Student: The target is the bacterial S23 ribosomal protein: MAGKGEIKSYRDLLIWQKGMELAKRVYTLTRVFPNDERFGLTAQMRRAAVSVPSNIAEGQARHGRLEFVHFLSHAEGSLAEVDTQLTLAVELGYCRPCDADRSLVTVAELQKMLASLRGKLAGRLTLHHEPTAALVPSH

The starting binder is: SALEDYRDLADYLEEMIDEAEPDQFGFVYAAIQVITQLVKDDEDLTEEEADEVYERLERLKNKFIRKVRAN

All structures and binding effects here are predictions; none of these binders has been made or tested.

The first round is Phe27Ser, in the binder's second helix. Phe27 rests against target Ser51, Ser54 and Asn55, with a backbone hydrogen bond to Glu58. Does the mutation weaken or strengthen predicted binding?

Tutor: It weakens it, and the binder can no longer be placed reliably. Serine is probably too small to cover the surface the ring does. The starting design remains the parent sequence.

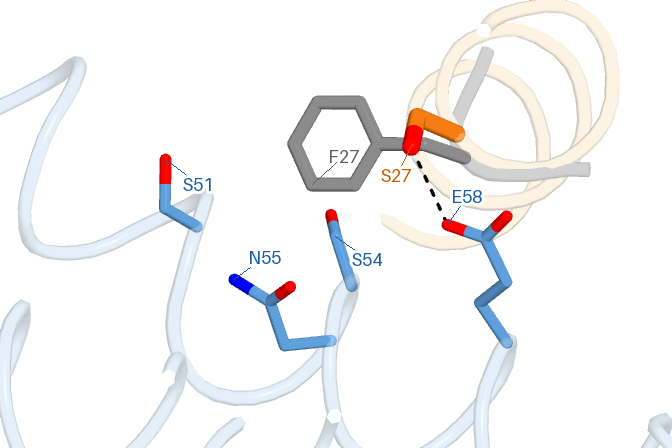
Phe27Ser beside target Ser51, Ser54, Asn55 and Glu58, with the old side chain gray, the new one orange and target residues blue. Here and below, any dashes link polar atoms that lie close in one sampled model; the discussion ignores those that don't recur across predictions.

Student: Binder Asp42, in a loop, forms a salt bridge with target Arg31. In which direction does Asp42Glu push predicted binding?

Tutor: Upward, so it joins the parent sequence. The bridge persists, though binder Leu38 loses contact with target Tyr27. The longer acid may reach the arginine more comfortably.

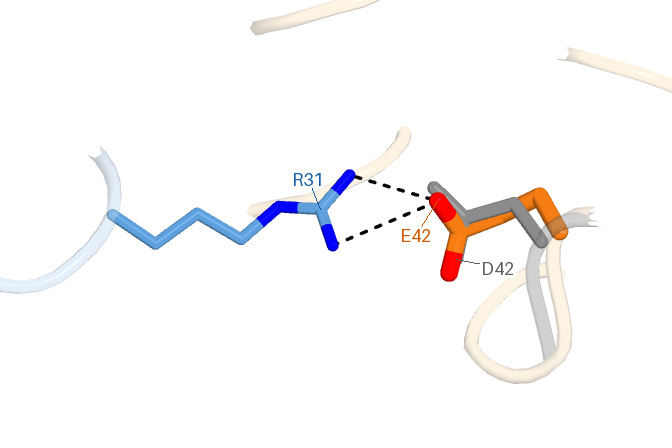
Asp42Glu beside target Arg31.

Student: Tyr6, in the binder's first helix, only grazes target Arg31. Is the Tyr6Lys variant expected to bind worse?

Tutor: No, better, and it is kept. Lys6 puts a positive charge near the positive Arg31, normally a drawback, so the contacts don't explain the gain.

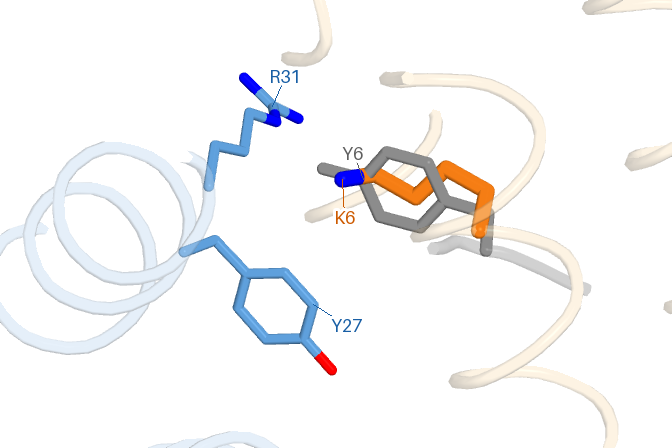
Tyr6Lys with target Tyr27 and Arg31.

Student: Ala30, in the binder's second helix, sits against target Ser54 and Glu58. Would you classify Ala30Ser as affinity-enhancing, affinity-reducing or neutral?

Tutor: Strongly affinity-reducing in the prediction, so alanine stays. No dependable bound arrangement emerges. This spot may be too snug for a hydroxyl, which is also costly to bury without a partner.

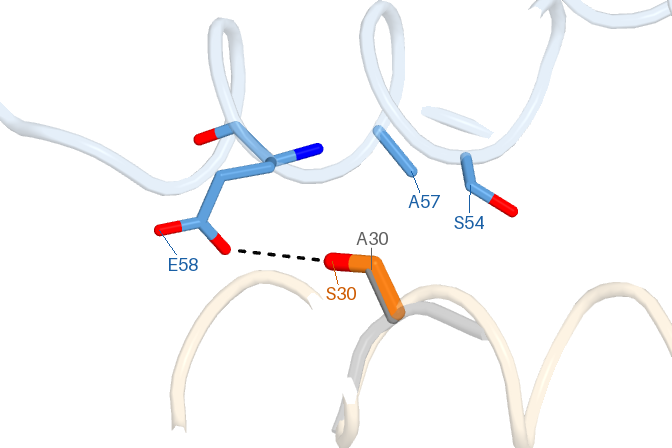
Ala30Ser with target Ser54, Ala57 and Glu58.

Student: Its binder neighbor Ala31 just brushes target Ser54. How does Ala31Thr alter the interaction?

Tutor: The predicted interaction is enhanced, and Thr31 is carried forward. It hydrogen-bonds to Ser54, which likely turns a marginal contact into a useful one.

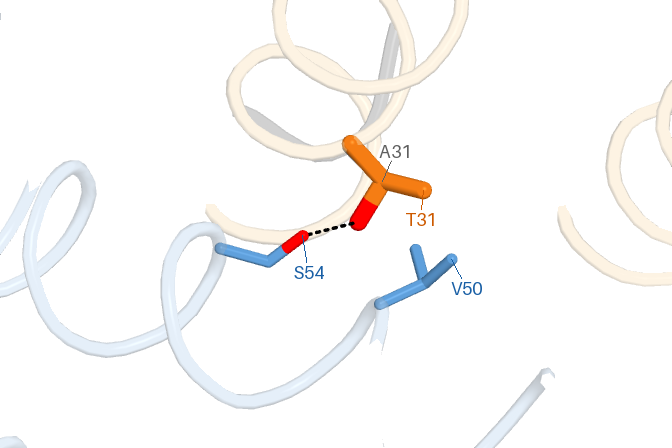
Ala31Thr near target Val50 and Ser54.

Student: Glu4, in the binder's first helix, makes a salt bridge with target Arg38. Does Glu4Gln weaken or strengthen binding?

Tutor: Neither; predicted binding is about steady, and the parent sequence keeps Glu4. Glutamine still lies against Arg38, suggesting that this particular charge pair adds little.

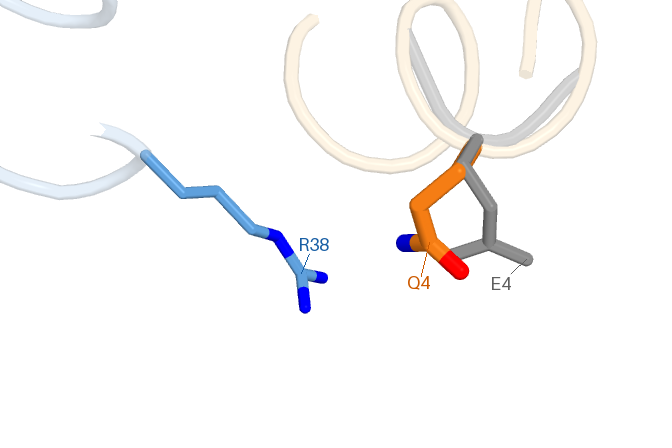
Glu4Gln beside target Arg38.

Student: Glu48, in the binder's third helix, has no lasting contact with the target. Which way does Glu48Ala push binding?

Tutor: Nowhere much; the prediction stays put, as does the parent sequence. Alanine doesn't engage the target either, presumably why the swap matters so little.

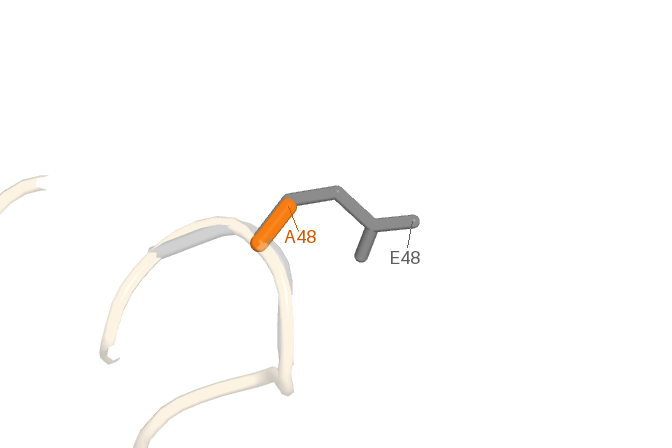
Glu48Ala, with no target residue close enough to draw.

Student: The next round pairs Phe27Asn with Thr31Leu. Binder Phe27 meets target Ser51, Ser54, Asn55 and Glu58, while Thr31 hydrogen-bonds to Ser54. Is this variant expected to bind worse?

Tutor: Yes, far worse, and both mutations are dropped. Asn27 contacts Glu58 and keeps the backbone hydrogen bond, but the ring's packing is gone. Leu31 only skims target Val50 and Ser54, and binder Leu38 leaves target Ala23. Losing the ring and the hydroxyl could each hurt; their shares can't be separated.

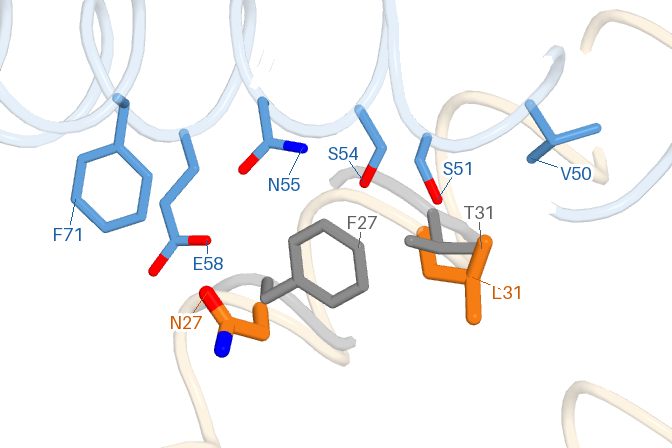
Phe27Asn and Thr31Leu among target Val50, Ser51, Ser54, Asn55, Glu58 and Phe71.

Student: Phe64 and Ile65, in the binder's third helix, make no consistent target contact. How would you classify Phe64Leu together with Ile65Asp?

Tutor: As affinity-enhancing, by prediction, and both enter the parent sequence. Neither new residue engages the target, and binder Phe27 loses its contact with target Ser51 and its backbone bond to Glu58. The contacts don't account for the gain, and neither mutation can be credited alone.

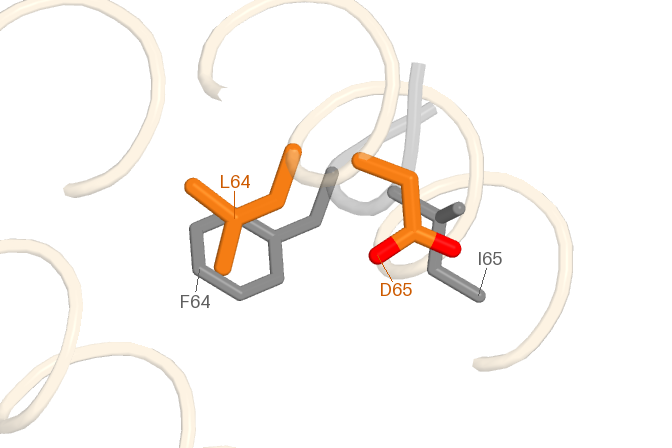
Phe64Leu and Ile65Asp, with no target residue near enough to show.

Student: Binder Lys6 still sits near the like charge of target Arg31. How does Lys6Phe alter the interaction?

Tutor: The modelled interaction is diminished, so lysine stays. Phe6 hardly reaches Arg31. Binder Asp23 gains a backbone hydrogen bond to target Arg62, while binder Ala30 loses target Glu58. Both aromatics tried here trail lysine, perhaps because the position prefers a side chain at ease in water.

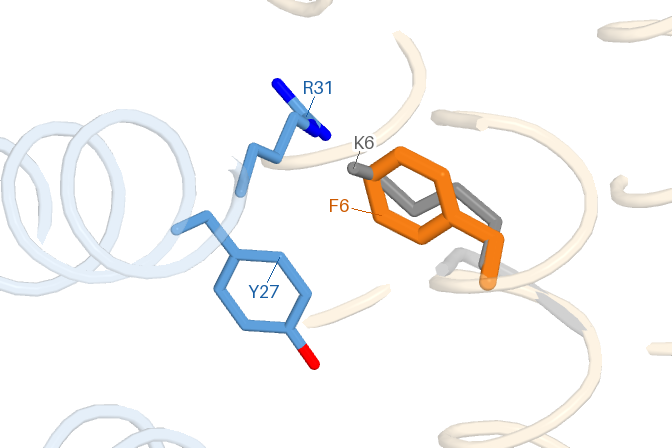
Lys6Phe with target Tyr27 and Arg31.

Student: Gln37, in the binder's second helix, hydrogen-bonds to target Arg11 and leans on Met20. Does Gln37Glu weaken or strengthen binding?

Tutor: It weakens predicted binding and is set aside. Glutamate touches both residues and even forms a salt bridge with Arg11. Stripping water from a charge beside the nonpolar Met20 may cost more than the bridge returns.

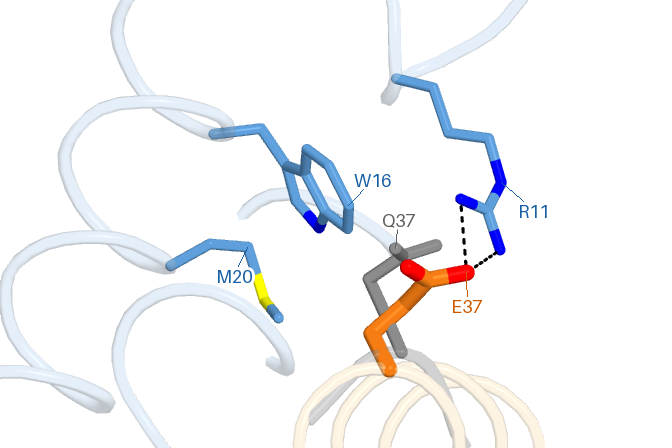
Gln37Glu with target Arg11, Trp16 and Met20.

Student: Asp5, in the binder's first helix, forms salt bridges with target Arg31 and Arg46 and lies against Tyr27 and Arg46. In which direction does Asp5Glu push binding?

Tutor: Computed binding stays about where it is, so Asp5 remains. Glutamate keeps those contacts and adds packing against Arg31, which also gains a bridge from binder Asp44. Either acid seems to serve, and extra contacts need not mean improvement.

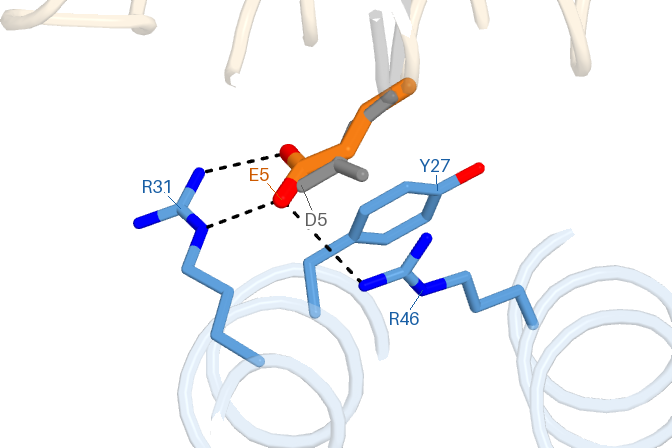
Asp5Glu among target Tyr27, Arg31 and Arg46.

Student: Binder Tyr12, on the same helix, rests on target Arg47. Is the Tyr12Phe variant predicted to bind worse?

Tutor: Yes, much worse, so tyrosine is retained. Phenylalanine still rests on Arg47. The missing hydroxyl apparently matters, though the contacts don't reveal why.

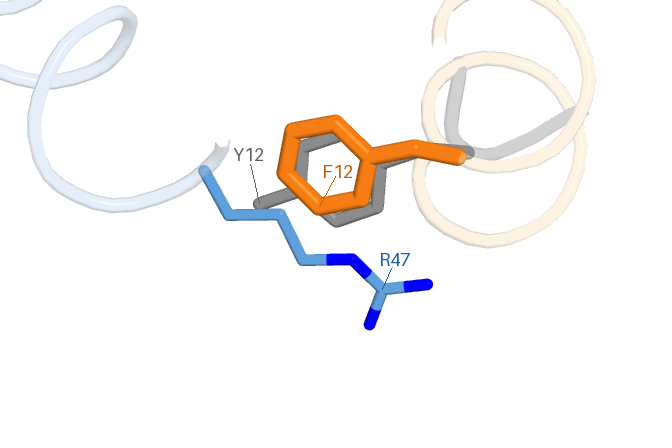
Tyr12Phe beside target Arg47.

Student: Back at binder Gln37, with its hydrogen bond to target Arg11 and contact with Met20, how would you classify Gln37Leu?

Tutor: As sharply affinity-reducing in the prediction, and it is discarded. The binder's placement becomes uncertain. Leucine cannot make that hydrogen bond, and since glutamate also falls short, the site seems to want something polar but uncharged.

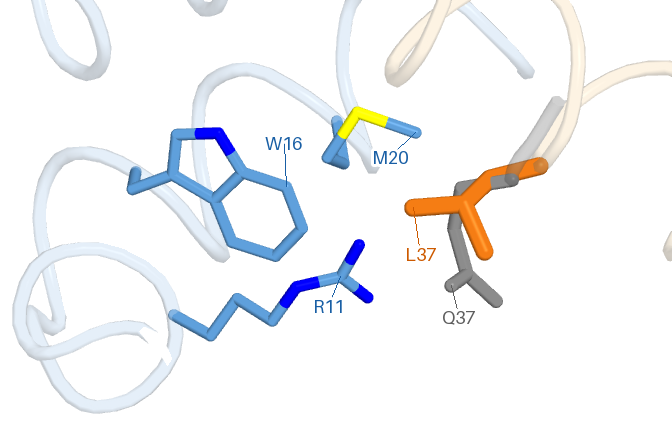
Gln37Leu with target Arg11, Trp16 and Met20.

Student: Val34, in the binder's second helix, nestles against target Met20, Pro53 and Ser54. How does Val34Tyr alter the interaction?

Tutor: The predicted interaction is greatly diminished, so valine stays. There is no trustworthy complex to inspect, but a large ring probably overfills the space.

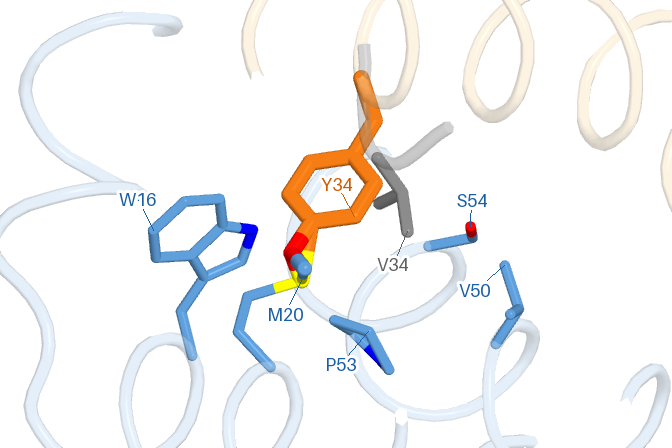
Val34Tyr among target Trp16, Met20, Val50, Pro53 and Ser54.

Student: Glu15, in the binder's first helix, has a salt bridge to target Arg47. Does Glu15Pro weaken or strengthen binding?

Tutor: It weakens modelled binding and isn't kept. Proline makes no stable target contact, although binder Leu9 gains packing against target Val50 and binder Asp23 a backbone hydrogen bond to target Arg62. The lost bridge is a likely cause, and proline may also distort the helix.

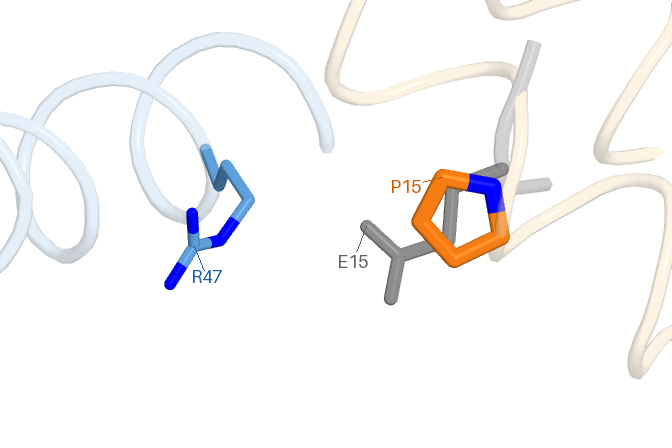
Glu15Pro beside target Arg47.

Student: Returning to binder Val34, against target Met20, Pro53 and Ser54, which way does Val34Met push predicted binding?

Tutor: Steeply downward, leaving the parent sequence unchanged. Methionine keeps those partners and reaches target Tyr10 and Trp16, but binder Ala30 comes off Ser54. As with tyrosine, extra bulk may stop the helix from seating closely.

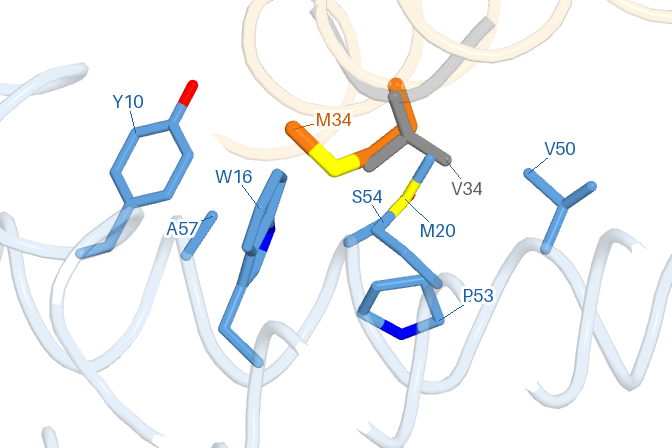
Val34Met among target Tyr10, Trp16, Met20, Val50, Pro53, Ser54 and Ala57.

Student: This round combines Glu15Leu and Leu38Phe. Binder Glu15 pairs with target Arg47, and Leu38, in the binder's second helix, touches target Met20 and Ala23. Is the variant expected to bind worse?

Tutor: Yes, far worse, so neither is adopted. Leu15 loses the bridge, while Phe38 adds target Lys24 and Tyr27 to its contacts. Binder Glu4 gains a bridge to target Arg38, and binder Ala30 loses target Ser54. The missing charge, crowding by the ring, or both could be responsible.

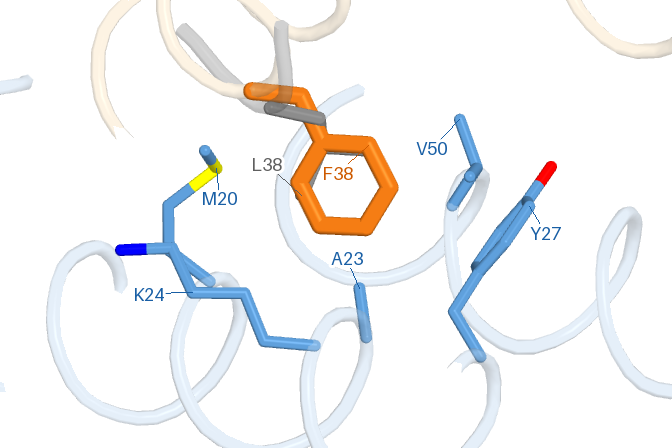
Leu38Phe among target Met20, Ala23, Lys24, Tyr27 and Val50.

Student: Which design is best overall?

Tutor: The one carrying Tyr6Lys, Ala31Thr, Asp42Glu, Phe64Leu and Ile65Asp. It is predicted to bind far better than the start, with a confidently modelled interface.

Its sequence is: SALEDKRDLADYLEEMIDEAEPDQFGFVYATIQVITQLVKDEEDLTEEEADEVYERLERLKNKLDRKVRAN

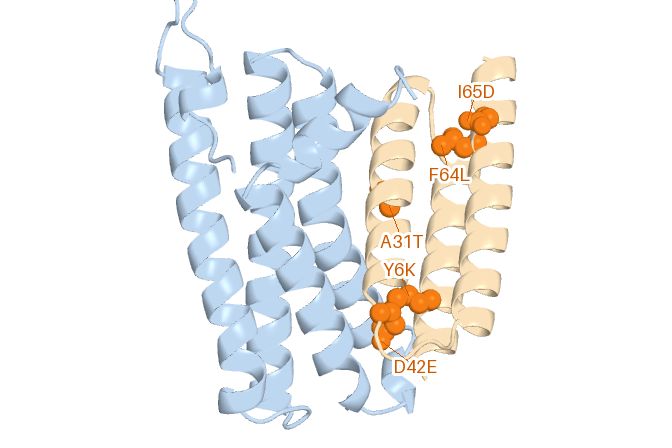
The final complex, with the target pale blue, the binder pale orange and side chains that differ from the start as orange spheres.

Student: So what does this target want from a binder?

Tutor: The predictions favor a closely fitted second helix over target Met20, Pro53 and Ser54. On the binder, that means an aromatic ring at 27, a small alanine at 30, a hydrogen-bonding threonine at 31, a compact valine at 34 and a neutral glutamine at 37, facing target Arg11. Leucine probably suits 38, though it is never changed alone.

They also favor acids facing the target's arginines: binder Asp5 or Glu5 at Arg31 and Arg46, Glu15 at Arg47, and Glu42 at Arg31. Binder Asp8 and Asp41 bridge to target Arg38 and Lys24, respectively, but are never varied. Tyrosine is preferred at binder position 12, lysine at 6, and Leu64 with Asp65 as a pair, all for unclear reasons, while 4 and 48 tolerate the mutations tried.

The predictions argue against bulk at 34, serine at 30, small polar residues at 27, an acid or leucine at 37, proline at 15 and removing the hydroxyl at 12. Close fit appears to matter more here than additional contacts.